# Reworking an antibody against Buchnera thioredoxin

The starting design is an antibody Fv that sits mostly on the surface loops of thioredoxin from Buchnera aphidicola.

Target: MNNNNIIIVTDKNFETLVLEEKKPVLVDFWAPWCNPCKILSPILEEIAQEYIKTIVIAKINVDENPNIAPQYSIRGIPTLLFFKEGNLLGTKVGALSKLELKNFLDTHLNK

Starting design: VH: EVQLVQSGAEVKKPGESLKISCKGSGYIRASSMIGWVRQMPGKGLEWMGLIYLYPSYTEYSPSFQGQVTISADKSITTAYLQWSSLKASDTAMYYCARLILKSTLIVQSWGQGTLVTVSS VL: DIVMTQTPLSSPVTLGQPASISCRSSQSLYFSPGIYTLSWLQQRPGQPPRLLIYEASTRASGVPDRFSGSGAGTDFTLKISRVEAEDVGVYYCMQSLEPPDTFGGGTKVEIK

Predicted complex (target, then binder):
Amino acid sequence: MNNNNIIIVTDKNFETLVLEEKKPVLVDFWAPWCNPCKILSPILEEIAQEYIKTIVIAKINVDENPNIAPQYSIRGIPTLLFFKEGNLLGTKVGALSKLELKNFLDTHLNK
Amino acid sequence: EVQLVQSGAEVKKPGESLKISCKGSGYIRASSMIGWVRQMPGKGLEWMGLIYLYPSYTEYSPSFQGQVTISADKSITTAYLQWSSLKASDTAMYYCARLILKSTLIVQSWGQGTLVTVSS
Amino acid sequence: DIVMTQTPLSSPVTLGQPASISCRSSQSLYFSPGIYTLSWLQQRPGQPPRLLIYEASTRASGVPDRFSGSGAGTDFTLKISRVEAEDVGVYYCMQSLEPPDTFGGGTKVEIK
Repeated sequence: MNNNNIIIVTDKNFETLVLEEKKPVLVDFWAPWCNPCKILSPILEEIAQEYIKTIVIAKINVDENPNIAPQYSIRGIPTLLFFKEGNLLGTKVGALSKLELKNFLDTHLNK
Repeated sequence: EVQLVQSGAEVKKPGESLKISCKGSGYIRASSMIGWVRQMPGKGLEWMGLIYLYPSYTEYSPSFQGQVTISADKSITTAYLQWSSLKASDTAMYYCARLILKSTLIVQSWGQGTLVTVSS
Repeated sequence: DIVMTQTPLSSPVTLGQPASISCRSSQSLYFSPGIYTLSWLQQRPGQPPRLLIYEASTRASGVPDRFSGSGAGTDFTLKISRVEAEDVGVYYCMQSLEPPDTFGGGTKVEIK
């Protein structure tokens, strides 16, 4: 669970670790009981290593941190939000393949 | 197991205010929400909106935005649906429903309903 | 808003025979592999709605196995393999993919 390349975000540190981060941040909204989240988790670990110099990968447990998900209208998990310079630039709902996730990231990184 | 108990039936006149309640019992997860649904006499179900019990964040269906107020008192796990000025067209059965976030948003259980009758 | 269209409006059926209800959405309800954000509700006469099926094909707790859901994309089906007297009522599909949540118009199942 605690990969050195993936940071854990909470209601208390979301602003500092996500919105104030200089690098682009991909935030995974998840919960331990979520089966599609289990499919996505190893893919995120691979992506975190491959993109280690270009993005920050963050995870927020929505059961333990109830305040952020409503602000972004999260209606299912997993949901991935892509932030750059504090601005939400992209949203992807549901589990993705590694290729789909790379395409999503590369689209937003080129902009 | 979560049970939802709604306040009793109401008979009102146009122009009166009204606040009906939906009290939950049992385990409530932080990702739980309470939704409100209208069923006009002889008609189908209409989604009105929802509220997160923590931190009491609300969403409204566009046709109900500004027509009702959805609120909650999380200390007693109770959601409310409120009108400042009732119209005869507000006559309907009103249900609350508990939504939980599994992989997707699921309407897990329903209250028994509150019949609201608005007539001169 | 995602529009949900149910057919038929009324389904009179002989006891012990199957019933089938269709629901079509104006856009795909795909969430993730094998998961569509489509629920089926049952409303017996004079009662509140009751969840039957969620995520298109998963039966809710306590729902008899004669109820089954299937479908993908924009087309979904609720089947009752052998209709019983207690199955009389109105059945609704509901999407929860995008706000606002929306319902189909309902299908009345009745014994003929």

Antibody residues carry H: for the heavy chain or L: for the light chain, and target residues have no prefix. Numbering runs sequentially along each chain. All structures and binding effects here are computed, and none has been measured in a lab.

CDR-H3 lies along the target's R75–I77 stretch, making backbone hydrogen bonds, while H:E59 and L:D101 form salt bridges with R75. CDR-H1 and CDR-H2 cover D63, P66, N67 and P70, and CDR-L1 reaches V93 and G94. This design is the first lead.

## H:Y54H and L:F31Y

H:Y54 in CDR-H2 only grazes P66, whereas L:F31 in CDR-L1 rests against G76, I77, V93 and G94. Changing them to histidine and tyrosine is predicted to be deleterious, so the lead stays.

The model cannot place this design reliably, leaving no new contacts to read. A tyrosine hydroxyl may suit that largely nonpolar patch poorly, but either substitution could be responsible.

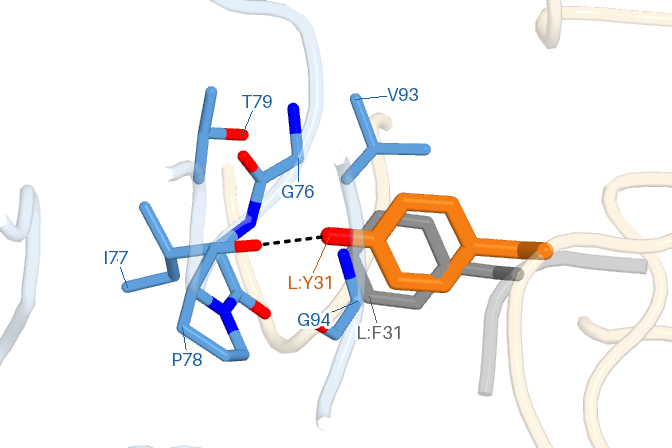
L:F31Y beside G76, I77, V93 and G94, with the old side chain in gray, the new one in orange and target residues in blue. The close-ups each come from a single predicted structure, whose polar contacts are dashed; the discussion ignores those that don't recur across predictions.

## L:P99Q

L:P99 in CDR-L3 leans on R75. Glutamine here is predicted to be neutral and is not kept.

It brushes S73 and R75, while H:L105 gains contact with R75 and H:S103 loses contact with P36. These small shifts may cancel out.

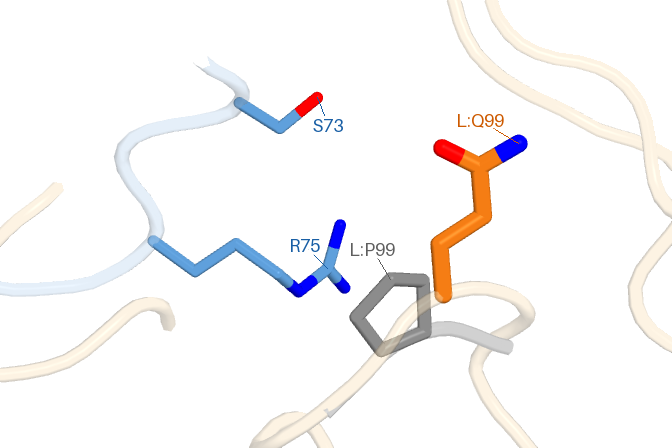
L:P99Q with the target's S73 and R75.

## H:Y57K and H:L101W

H:Y57 in CDR-H2 lies against P70, and H:L101 in CDR-H3 touches R75, G76 and I77. With lysine and tryptophan in their places, the design scores level with the current lead, which stays.

The lysine keeps the P70 contact and hydrogen-bonds to S73 and the P70 backbone. The tryptophan reaches W33, V62, I74 and I77. Both sites seem to accept other large side chains, though the added contacts bring no predicted gain.

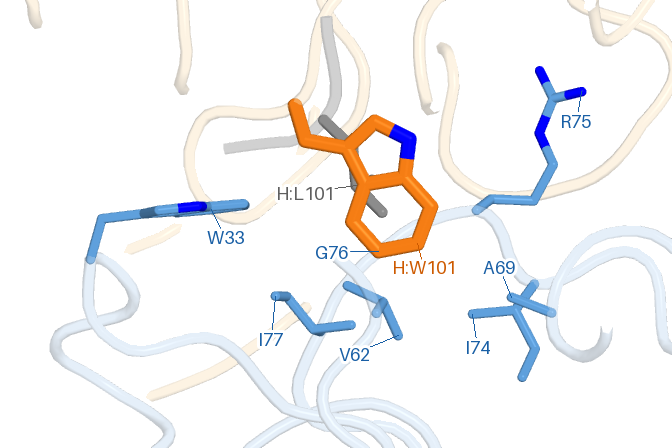
H:L101W among W33, V62, I74 and I77.

## H:S103R and L:E98Q

H:S103 in CDR-H3 touches P36 and shares a backbone hydrogen bond with I77. L:E98 in CDR-L3 just reaches R75. Substituting arginine and glutamine is disfavored by the calculation, and the pair is dropped.

No dependable complex emerges, and this design alone cannot separate the two effects.

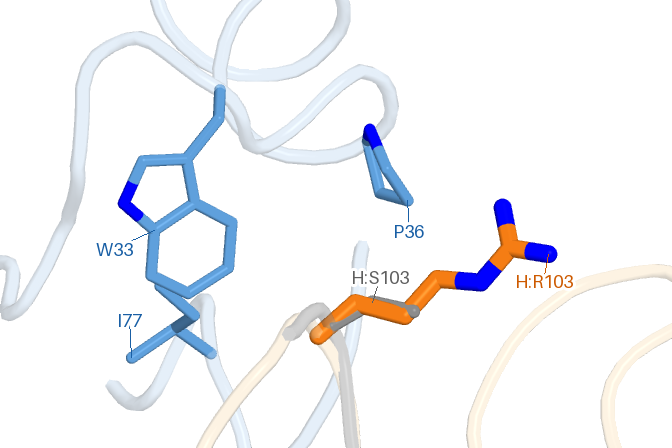
H:S103R near W33, P36 and I77.

## H:S103R

The same serine, next to P36 and I77, now becomes arginine on its own. The predicted effect is negative, and the lead is unchanged.

Again the binding position is uncertain, so the arginine is enough to cause a setback. A long, charged side chain probably fits badly where the two backbones draw close.

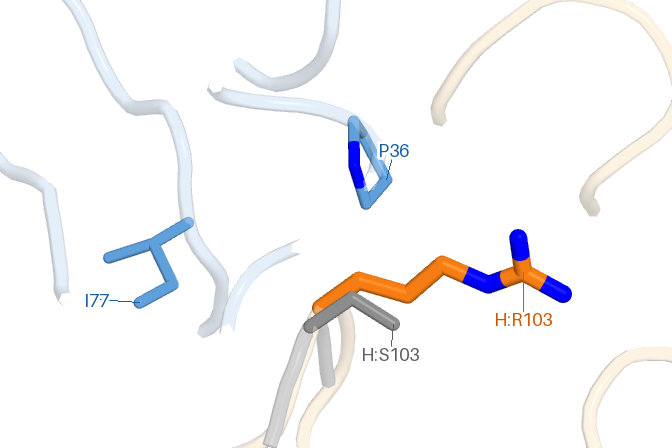
H:S103R with P36 and I77.

## H:A30K and H:P55S

H:A30 in CDR-H1 contacts P66, and H:P55 in CDR-H2 contacts N67. The version with lysine and serine scores above the current lead and replaces it.

Both new residues keep the same partners, and L:S32 loses its contact with G94, so the contacts do not explain the gain. Lysine may complement the nearby acidic D63 and E64, but neither substitution is tested alone.

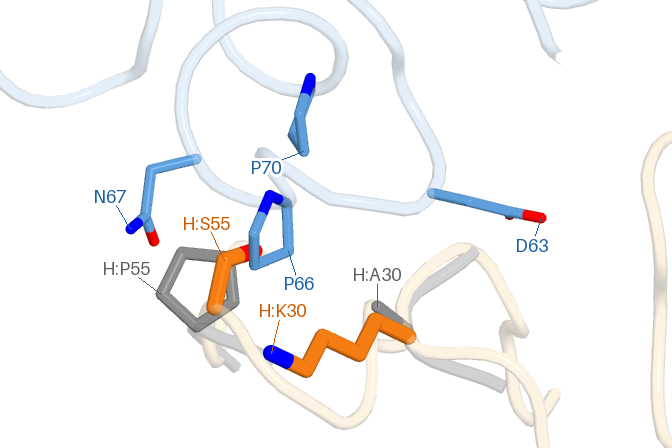
H:A30K and H:P55S alongside D63, P66, N67 and P70.

## H:L105F and L:L97K

H:L105 in CDR-H3 sits against R75 and hydrogen-bonds to it backbone to backbone, while L:L97 in CDR-L3 only skims that arginine. Phenylalanine and lysine together are predicted to be beneficial, and both carry forward.

The phenylalanine lies against R75, though the backbone bond is not seen in this model. The lysine stays peripheral, and H:Y57 picks up Q71. An aromatic ring beside arginine could offer a cation–π interaction, but the credit belongs to the pair.

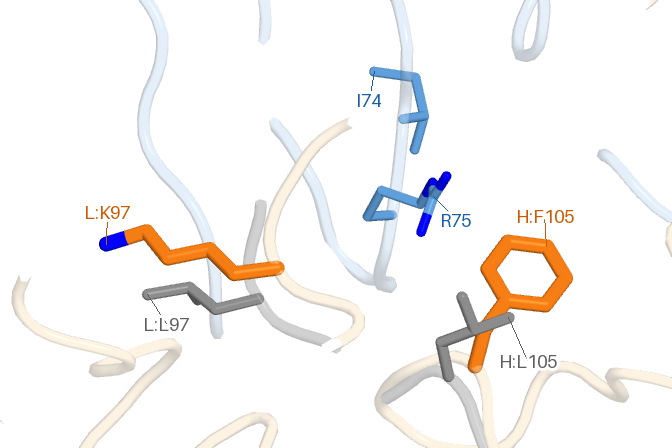
H:L105F and L:L97K near I74 and R75.

## L:T37Y

L:T37 in CDR-L1 has no consistent contact with the target. With tyrosine here, the antibody is more likely to bind, by the model, and becomes the current lead.

The longer side chain reaches R75. It probably helps by setting another aromatic surface against the arginine, across a gap that threonine cannot span.

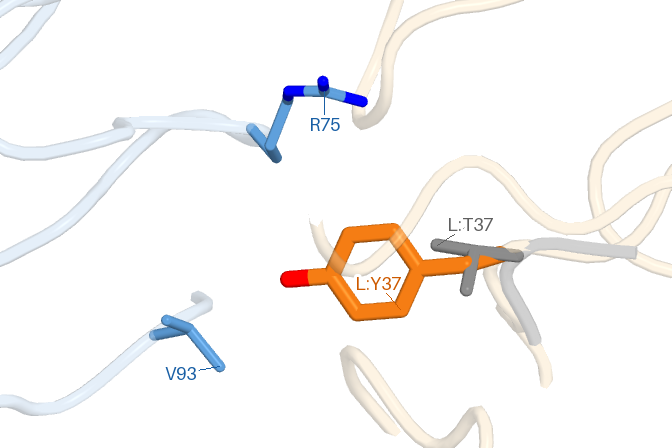
L:T37Y with R75 and V93.

## H:Y57G

Glycine removes the CDR-H2 ring that rests on P70. This design scores below the current lead, so the tyrosine stays.

The position no longer holds any lasting contact. Lysine keeps the P70 contact in the earlier neutral pair, which suggests that reaching the proline matters more than being aromatic.

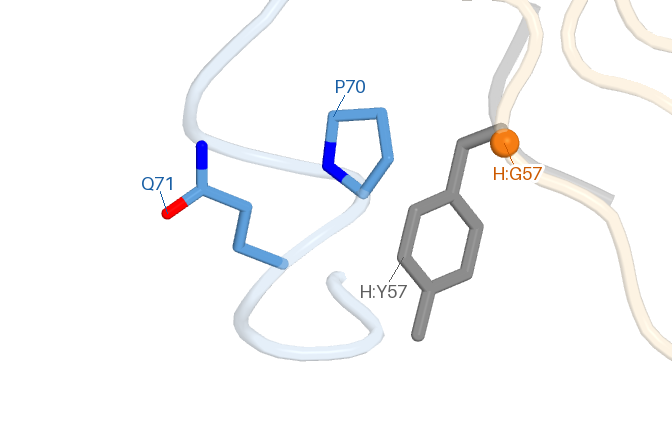
H:Y57G next to P70 and Q71.

## H:Y52F, H:L101E and H:T104N

H:Y52 in CDR-H2 meets P70. In CDR-H3, H:L101 now nestles against W33, G76 and I77, and H:T104 lightly touches R75 and G76. The predicted effect of changing all three is strongly negative, and none is kept.

The model finds no convincing arrangement. Glutamate is the likeliest cause, since it puts a charge in a hydrophobic site that accommodates leucine or tryptophan, although the other substitutions may contribute.

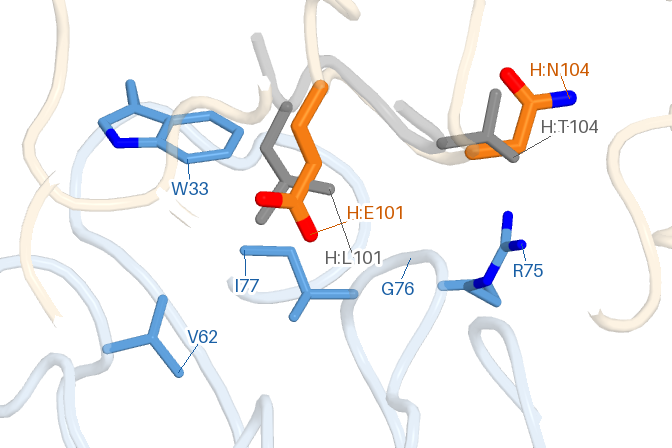
H:L101E and H:T104N with W33, V62, R75, G76 and I77.

## L:E98Q

In the current lead, L:E98 of CDR-L3 makes no stable target contact. Removing its charge is predicted to be neutral, and the lead stands.

Glutamine does not engage the target either, which probably explains the indifference.

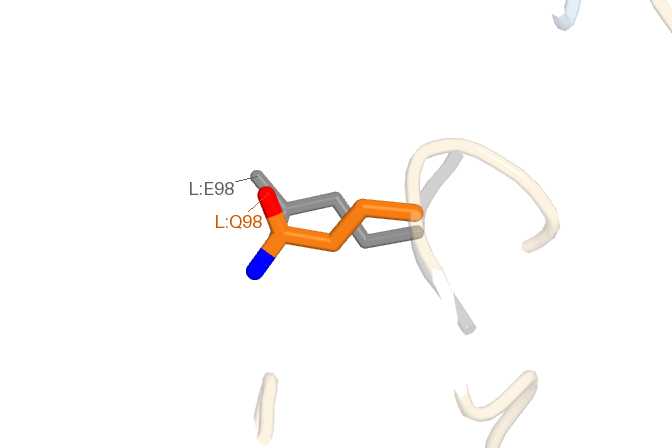
L:E98Q, with no target residue near enough to draw.

## L:S96T

L:S96 in CDR-L3 hydrogen-bonds to R75 through its backbone. Threonine is neither favored nor disfavored by the calculation, so serine remains.

The bond persists, as might be expected of a contact that does not use the binder's side chain.

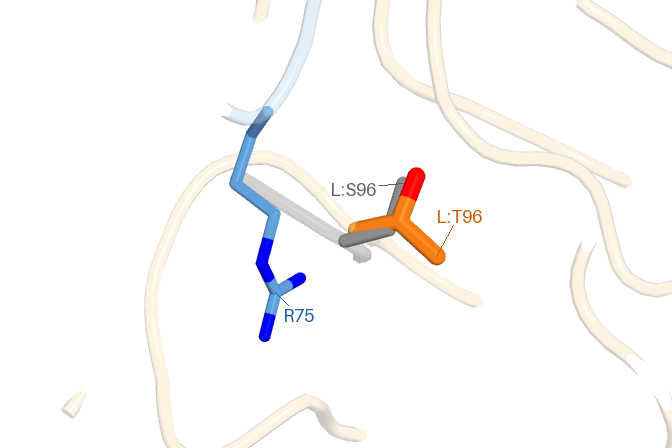
L:S96T beside R75.

## H:Y52L and H:E59R

Both positions are in CDR-H2, where H:Y52 presses on P70 and H:E59 forms a salt bridge with R75. The design with leucine and arginine scores far below the current lead and is set aside.

The leucine contacts P66 instead, the new arginine only grazes S73, and neighboring contacts rearrange. Replacing a salt bridge with a like charge near R75 is a plausible cause, though the lost tyrosine contact may matter too.

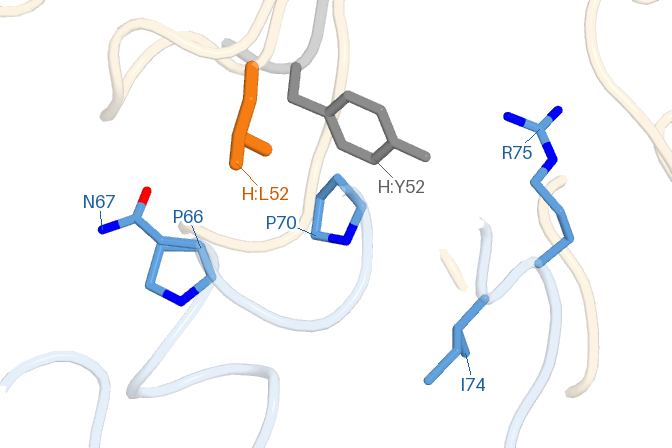
H:Y52L among P66, N67, P70, I74 and R75.

## H:S31T, H:S32D and L:E98Q

H:S31 in CDR-H1 hydrogen-bonds to D63, while its neighbor H:S32 and L:E98 in CDR-L3 have no regular target partners. This combination is favored by the calculation, and all three substitutions are kept.

Threonine trades the D63 bond for contact with V62, and H:K30 now reaches D63. The aspartate and glutamine make no steady contact. Since L:E98Q alone is neutral, the gain probably comes from the CDR-H1 pair, perhaps through threonine's methyl group meeting the valine.

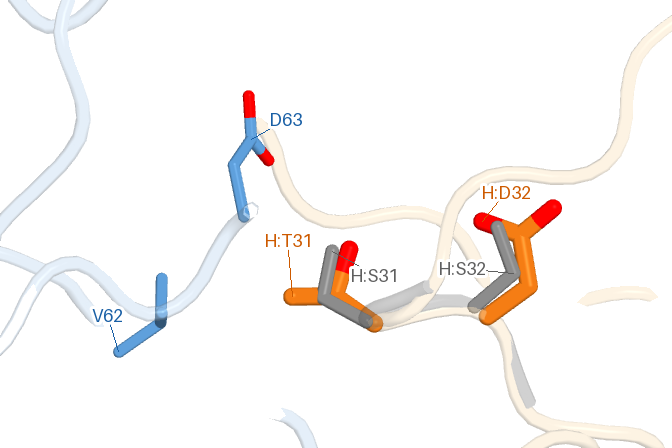
H:S31T and H:S32D near V62 and D63.

## The final design

That last lead is the best overall, and its predicted binding is far better than the starting design's, with a confidently modelled interface. It carries H:A30K, H:S31T, H:S32D, H:P55S, H:L105F, L:T37Y, L:L97K and L:E98Q.

Final design: VH: EVQLVQSGAEVKKPGESLKISCKGSGYIRKTDMIGWVRQMPGKGLEWMGLIYLYSSYTEYSPSFQGQVTISADKSITTAYLQWSSLKASDTAMYYCARLILKSTFIVQSWGQGTLVTVSS VL: DIVMTQTPLSSPVTLGQPASISCRSSQSLYFSPGIYYLSWLQQRPGQPPRLLIYEASTRASGVPDRFSGSGAGTDFTLKISRVEAEDVGVYYCMQSKQPPDTFGGGTKVEIK

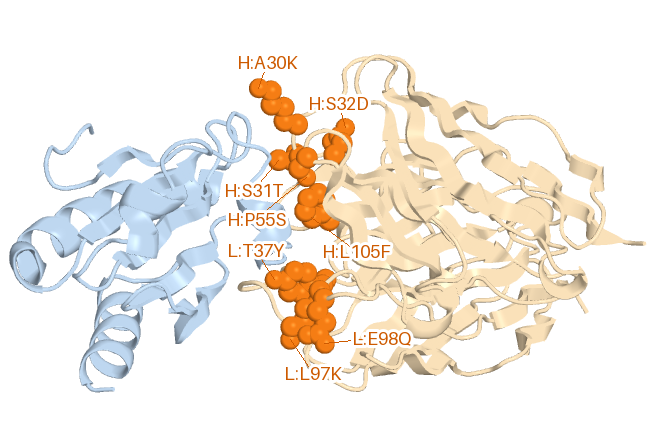
The final complex, with the target in pale blue, the binder in pale orange and side chains that differ from the start as orange spheres.

## What this target wants

The predictions favor surrounding R75 with acids and aromatic rings. H:E59 and L:D101 supply the salt bridges, while H:F105 and L:Y37 lie against it, with L:Y37 the only gain shown in isolation. In the final model, the backbones of H:F105 and L:S96 also hydrogen-bond to R75.

Around I77, they favor hydrophobic side chains at H:101, facing W33, and at L:31, facing V93 and G94. A small residue such as serine appears to suit H:103, where the backbones pair. Along V62–Q71, the preferred design uses H:K30 and H:T31, with H:Y52 and H:Y57 reaching P70.

The calculations argue directly against arginine at H:103 and glycine at H:57. Less directly, because the evidence comes from combined substitutions, they caution against a charge at H:101, a positive residue at H:59 and an added hydroxyl at L:31.